# Designing a minibinder against 6-carboxy-5,6,7,8-tetrahydropterin synthase

A surface made of helices and loops poses a mixed chemical problem. Its nonpolar patches offer places to bury side chains, while its charges and exposed backbone groups need polar partners to replace the water a binder displaces. Here that surface belonged to 6-carboxy-5,6,7,8-tetrahydropterin synthase from Myxococcaceae, and the binder was a helical protein of 72 residues.

Target sequence, possibly a single domain: MHYLSLTGEFKASHAVTFPDGQREPLHTHDWWVRVWVKARALNHWDVIIDFKDLQDIIDRVCRELHDTNINEHPYFKTVNCTAERVTEYVFKQVESGLPEGVTLDRVHLRRTGGELPEAEYAHATD

Starting binder: SAEARVRAEARKLSDNPFPVADLYFGASRRTGDPAVKRRYLEALVEVYERNREEMKPAEMMYARAQEILAAQ

Here is the predicted structure of the unmutated complex.
């Protein structure tokens, strides 16, 4: 099994709704993601995927979120825009751009702003 | 059946087309049955085309689904 990772960044605002139903004040982070892909076999040029193609996919997803309020994004009108759900969203959009034979292993996400937890999303264990 | 479970989950999500499209795309990648894969991708395409304005952020997923369908 071969693994490769690339990174992306975006700046976006969000406000999470707490368990008591109150929403935190809207605030902005710099968001950083690391995207892991895997494949059993390499292509004719001995790589999992062309580095530029993978970077373009990641950059398209990050650019779509950049300079936005995540709460207003269509995906998030029915889910809380927590770090976990933003990570899940990034995973699903990157996955949709991948060619056959390339598997998205996981997405890791962190944000600026003190001691904030990091999030990671992967498919359920097989 | 696995397809019946996917369809049931899609109905629970039906108030928002975006997660529905994501669900069908993910399911299409996991099934080993070509006929089931085709049905998932066709469902995704239908969801997207009915909701184009809201679904604009999913253009890459839509293009990929169409490419896979054309190859079958």

All structures and binding outcomes here were computed, and none was measured in an assay. At each step, a script mutated the parent, meaning the best design so far. Mutations always refer to binder residues.

## Step 1: D15G+G26A+M60Q

The short version for D15G+G26A+M60Q: much weaker predicted binding. In the parent, loop residue D15 had no stable partner, G26 in helix 2 grazed target E95, and M60 in helix 4 lay against target I57, R60 and G97. The variant could not be placed reliably, and no single mutation could be blamed.

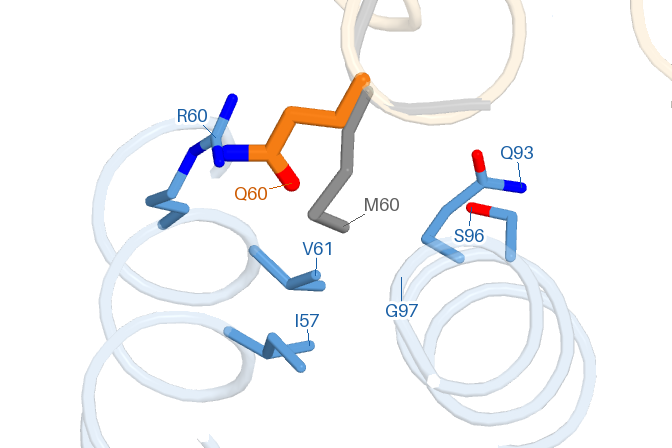
M60Q laid onto the parent's pose near target I57, R60 and G97, with the old side chain gray, the new one orange and target residues blue. The close-ups each come from a single predicted structure, whose polar contacts are dashed; the description keeps to bonds found in a majority of the models.

## Step 2: D15E+F18V

After D15E+F18V, predicted affinity was far lower. The ring of F18, in helix 2, had rested among target H73, Y75, Y89 and Q93. Valine may have been too short for this aromatic patch, although the pose was uncertain and D15E was not tested separately.

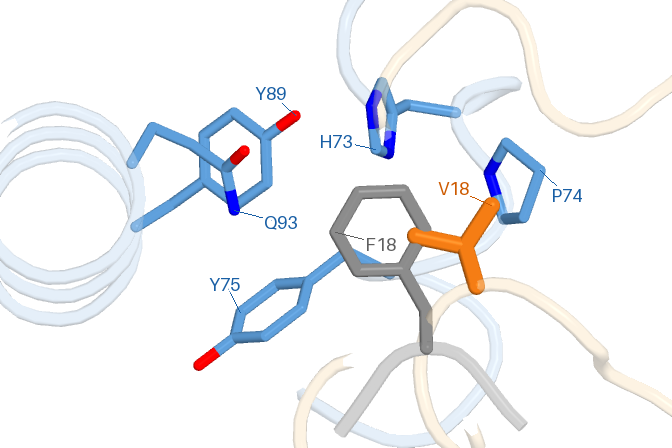
F18V beside target H73, Y75, Y89 and Q93.

## Step 3: N16I+R64K

With N16I+R64K, the binder was expected to bind less strongly. Loop residue N16 had hydrogen-bonded to target T78 and the backbone of P74 and Y75, and R64 in helix 4 to the backbone of target G97. Isoleucine has no polar side-chain group, and lysine has fewer donors than arginine. Either could have mattered, but no dependable pose emerged.

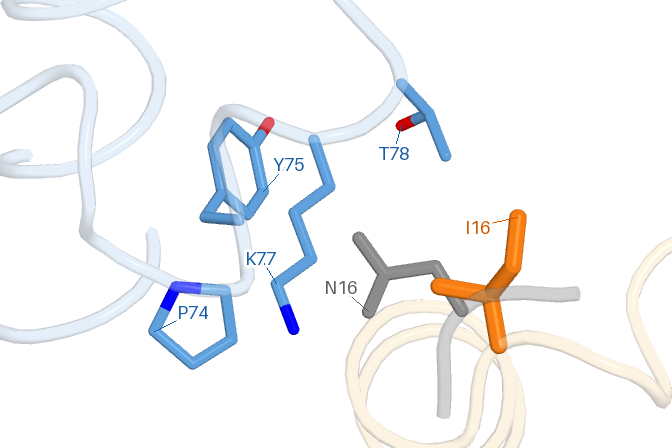
N16I beside target P74, Y75 and T78.

## Step 4: F18L

Following F18L, the binder was predicted to hold the target far less tightly, and its placement became uncertain. Leucine kept the hydrophobic character but removed the flat ring, which this parent apparently needed against target H73, Y75 and Y89.

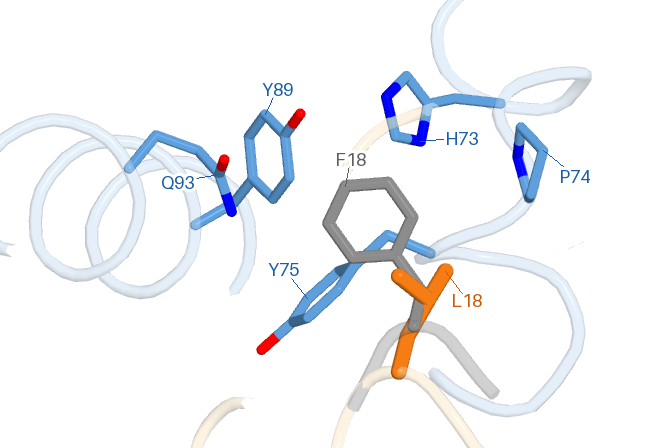
F18L beside target H73, Y75, Y89 and Q93.

## Step 5: N16G+I68Q

Carrying N16G+I68Q, the binder was modelled to bind far worse than the parent, with no trustworthy pose. Glycine removed the amide facing the target's P74–T78 loop and probably loosened the binder's own loop. I68, in helix 4, had only brushed target E100, though its share was not isolated.

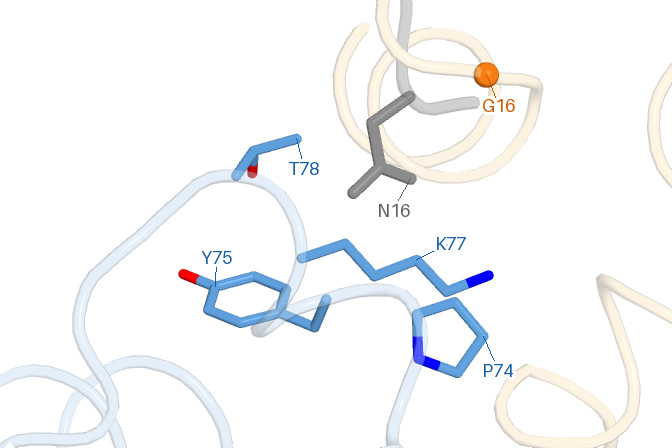
N16G beside target P74, Y75 and T78.

## Step 6: K37G+E54D+M61F

The K37G+E54D+M61F variant's predicted engagement faded sharply. In helix 3, K37 and E54 had formed salt bridges with target E100 and K77, respectively, while M61 in helix 4 touched target S96. The mutations removed a charge, shortened an acid and added bulk, and without a reliable pose their effects stayed unresolved. The starting design remained the parent.

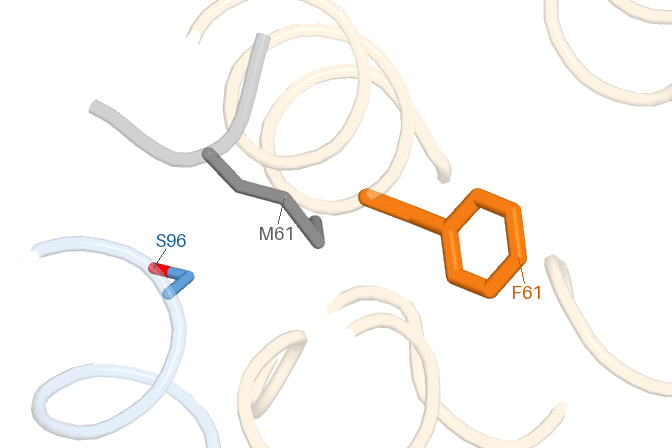
M61F laid onto the parent's pose near target S96.

## Step 7: A58Y

The short version for A58Y: likely better binding. The loop alanine had no lasting target contact, whereas tyrosine reached target Y75 and Q93, plausibly covering unused surface. Binder F18 shifted from target H73 to P74, and binder N16 lost its bonds to the target backbone. A58Y was carried forward.

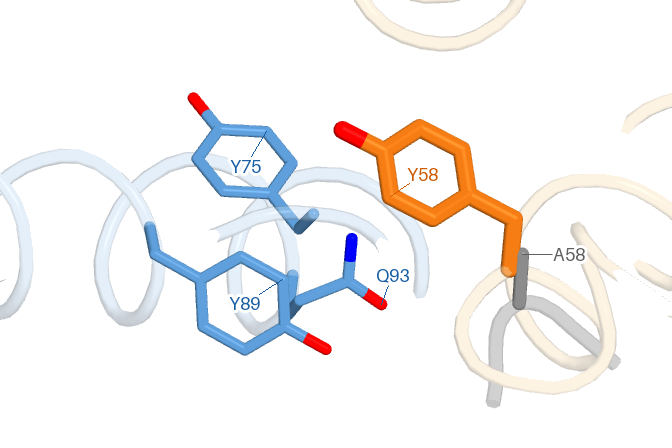
A58Y beside target Y75, Y89 and Q93.

## Step 8: F18L+P19L

After F18L+P19L, predicted affinity was higher. L18 kept the ring's contacts with target P74 and Y75. Next along helix 2, L19 met target Y75 and V79, where proline had lacked a consistent partner in this parent. Binder N16 regained its bond to the target Y75 backbone and binder E54 engaged target P74 and K77, while binder Y58 left Y75.

Unlike in step 4, F18L now came with Y58 and L19, which may have compensated for the missing ring. Both mutations were kept.

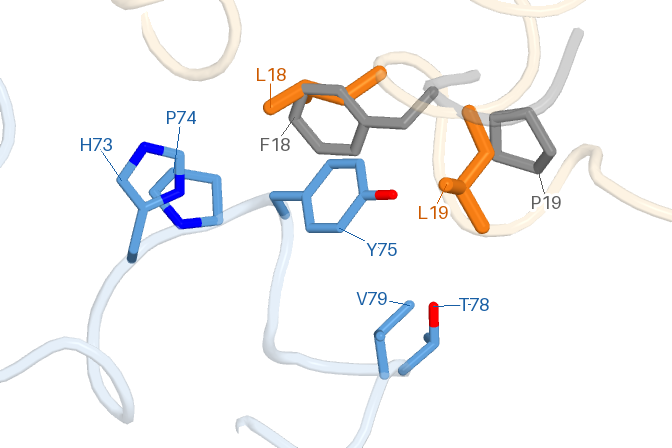
F18L+P19L beside target P74, Y75 and V79.

## Step 9: L19M+R29P

With L19M+R29P, the binder was expected to bind far less strongly, and it had no convincing pose. L19 had touched target Y75 and V79, and R29 in helix 2 had bonded to the target V102 backbone. Proline cannot donate that bond and tends to break helices, making it the likelier, though unproven, cause.

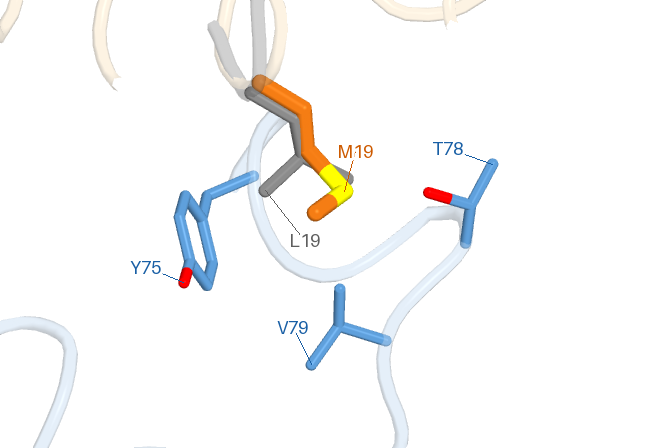
L19M laid onto the parent's pose near target Y75, T78 and V79.

## Step 10: D22S+F25M+M61G

Following D22S+F25M+M61G, the binder was predicted to bind more tightly. In helix 2, S22 still touched target K92 but lacked aspartate's salt bridge, and M25 replaced the ring against target S96. G61 only skimmed S96. Binder R29 gained bonds to the backbone of target E95 and L98, while binder L19 and Y58 lost target V79 and Q93, respectively.

Less bulk may have let the binder settle better on this target helix. All three mutations entered the parent, with no individual credit assignable.

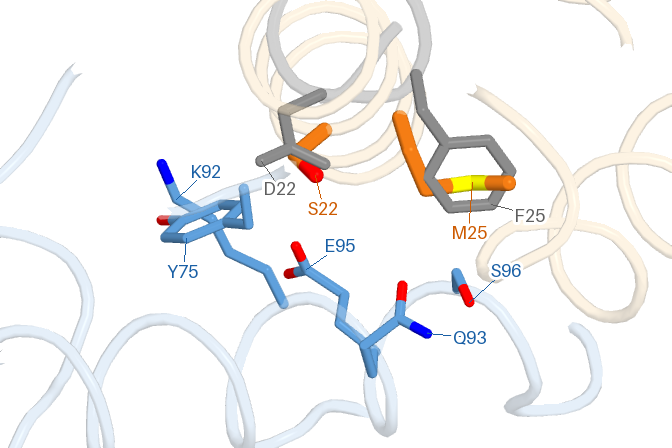
D22S+F25M beside target K92, E95 and S96.

## Step 11: R64M+I68A

Carrying R64M+I68A, the binder was modelled to bind much worse than the parent. R64 had bonded to the backbone of target G97 and L98 and lain along L98 and P99, whereas methionine merely touched G97. A68 nearly lost contact with target E100. Leaving the backbone without its donor probably hurt, though the alanine may also have contributed.

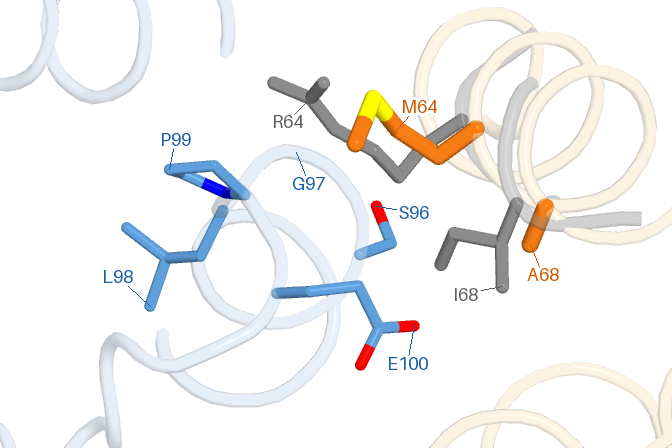
R64M+I68A beside target G97, L98, P99 and E100.

## Step 12: M25R

The M25R variant's predicted engagement faded. Arginine traded methionine's contact with target S96 for a salt bridge to target E100 and a bond to the L98 backbone. Binder R29, however, gave up the target E95 and L98 backbone for that of V102. The neighbouring arginines seemed to compete for the same site.

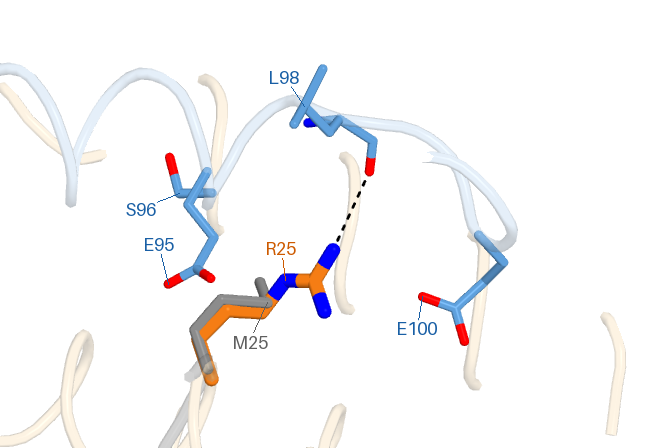
M25R beside target S96, L98 and E100.

## Step 13: L18I+R29Y+R30N

The short version for L18I+R29Y+R30N: likely far worse binding. These helix 2 mutations changed the shape facing target P74 and Y75, and removed the arginines bonding to the target E95 and L98 backbone (R29) and to target H123 (R30). No reliable pose was available to separate their effects.

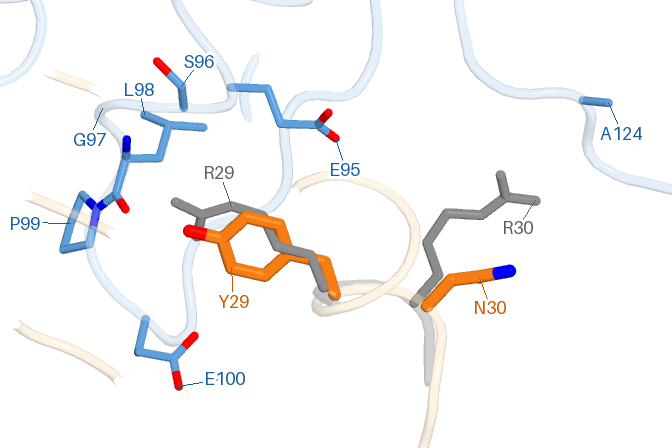
R29Y+R30N laid onto the parent's pose near target E95, L98 and A124.

## Step 14: M60Q

After M60Q, now tested alone, predicted affinity was lower. Glutamine still touched target R60 but lost target I57 and G97. Since the side chains are similar in length, methionine's nonpolar character was probably what suited this spot.

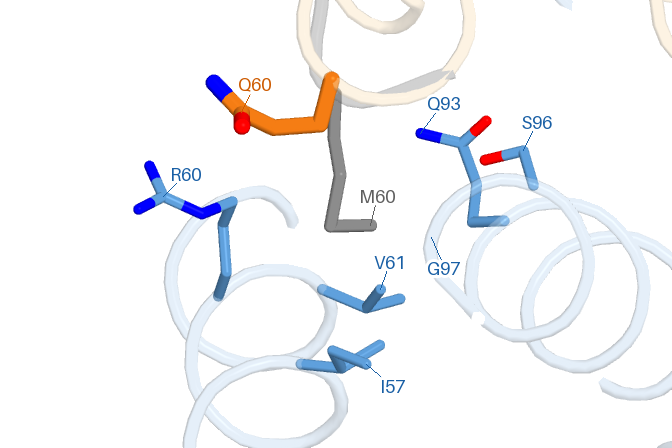
M60Q beside target I57, R60 and G97.

## Step 15: N16F

With N16F, the binder was expected to bind much less strongly. The ring touched target T78 but could not reproduce asparagine's hydrogen bonds to T78 and the Y75 backbone. Binder R30 also lost its packing against target H123. Together with steps 3 and 5, this suggested a need for a small polar group.

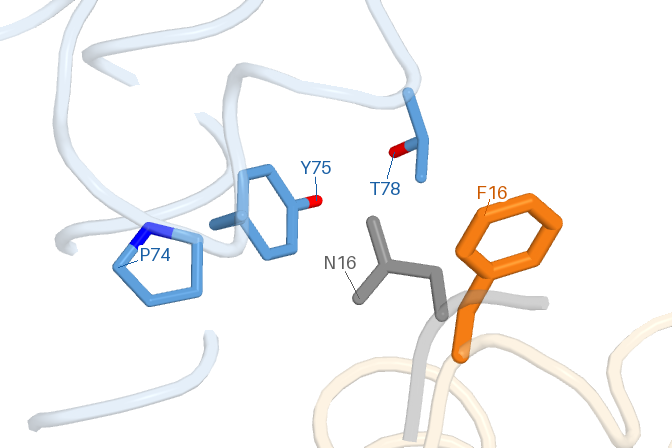
N16F beside target P74, Y75 and T78.

## Step 16: R30Y+I68N

Following R30Y+I68N, the binder was predicted to bind far less tightly. Y30 touched target T103 and H123 but lacked arginine's hydrogen bond to H123, and N68 still met target E100. These modest contact changes did not fully explain so large a drop.

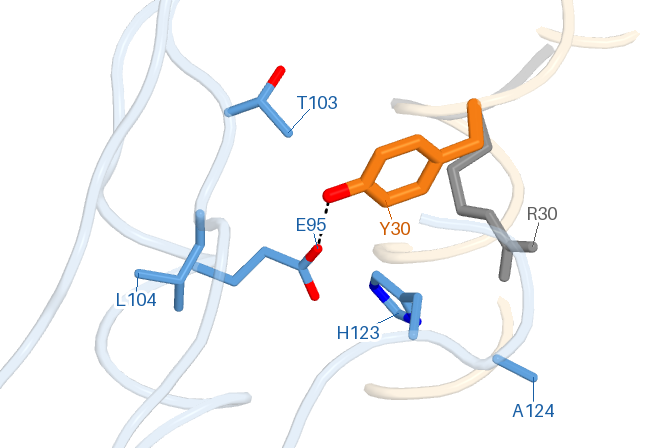
R30Y beside target T103 and H123.

## Step 17: M60P

Carrying M60P, the binder was modelled to bind far worse than the parent. Like glutamine, proline kept only target R60. Its short ring presumably could not reach target I57 and G97, and possible strain in helix 4 may explain the larger loss.

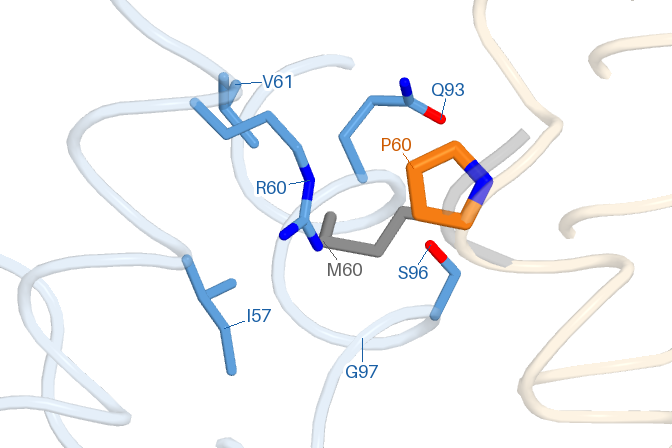
M60P beside target I57, R60 and G97.

## Step 18: R29N

The R29N variant's predicted engagement fell steeply. Asparagine scarcely reached target E95, and the bonds to the E95 and L98 backbone disappeared. Binder R64 also lost its bond to target G97, and binder R30 its packing against target H123. Polarity without arginine's length and charge was apparently insufficient.

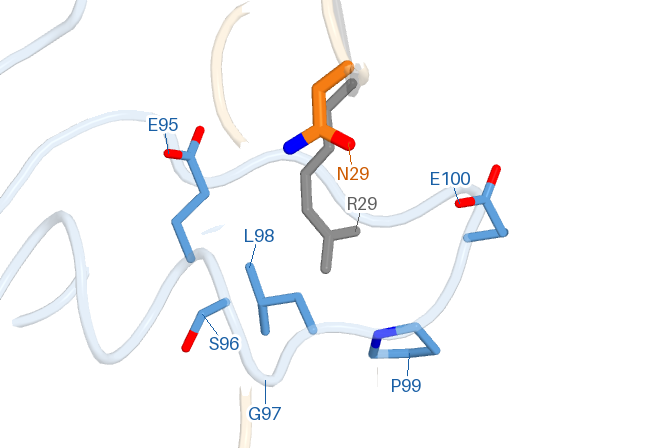
R29N beside target E95, G97 and L98.

## The final design

The best design came from step 10 and carried F18L+P19L+D22S+F25M+A58Y+M61G. It was predicted to bind far better than the start, with a confidently modelled interface.

Final binder: SAEARVRAEARKLSDNPLLVASLYMGASRRTGDPAVKRRYLEALVEVYERNREEMKPYEMGYARAQEILAAQ

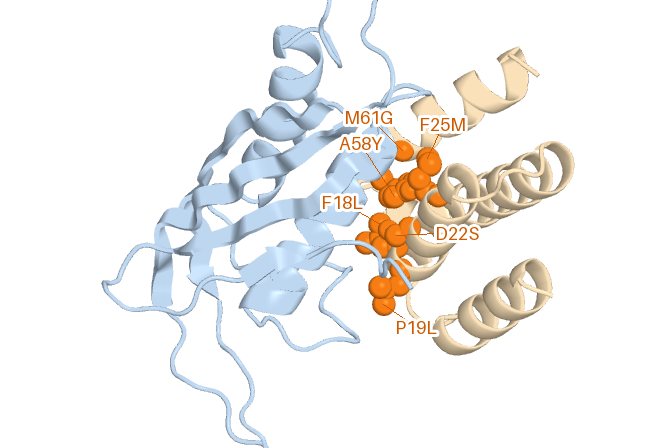
The final complex, with the target pale blue, the binder pale orange and side chains that differ from the start as orange spheres.

## What this target wants from a binder

The predictions favored hydrogen-bonding side chains at the target's exposed backbone. Binder N16 served the loop around target Y75 and T78. Binder R29 and R64 served the target's E95–L98 stretch, where a helix ends and its free carbonyls probably suit long, positively charged donors. Binder R30 and K37 added polar contacts with target H123 and E100, though neither was tested alone.

Elsewhere, the predictions favored a long nonpolar side chain at binder position 60, against target I57, R60 and G97, and tyrosine at 58, which ended up against target S96. Leucines at 18 and 19 suited target P74 and Y75 as a pair, with Y58 present. Reduced bulk at 22, 25 and 61 was favored as a set near target K92 and S96.

The predictions argued against a nonpolar residue at binder position 16, a short one at 29, glutamine or proline at 60, a competing arginine at 25, and removing the ring at 18 without support from nearby residues.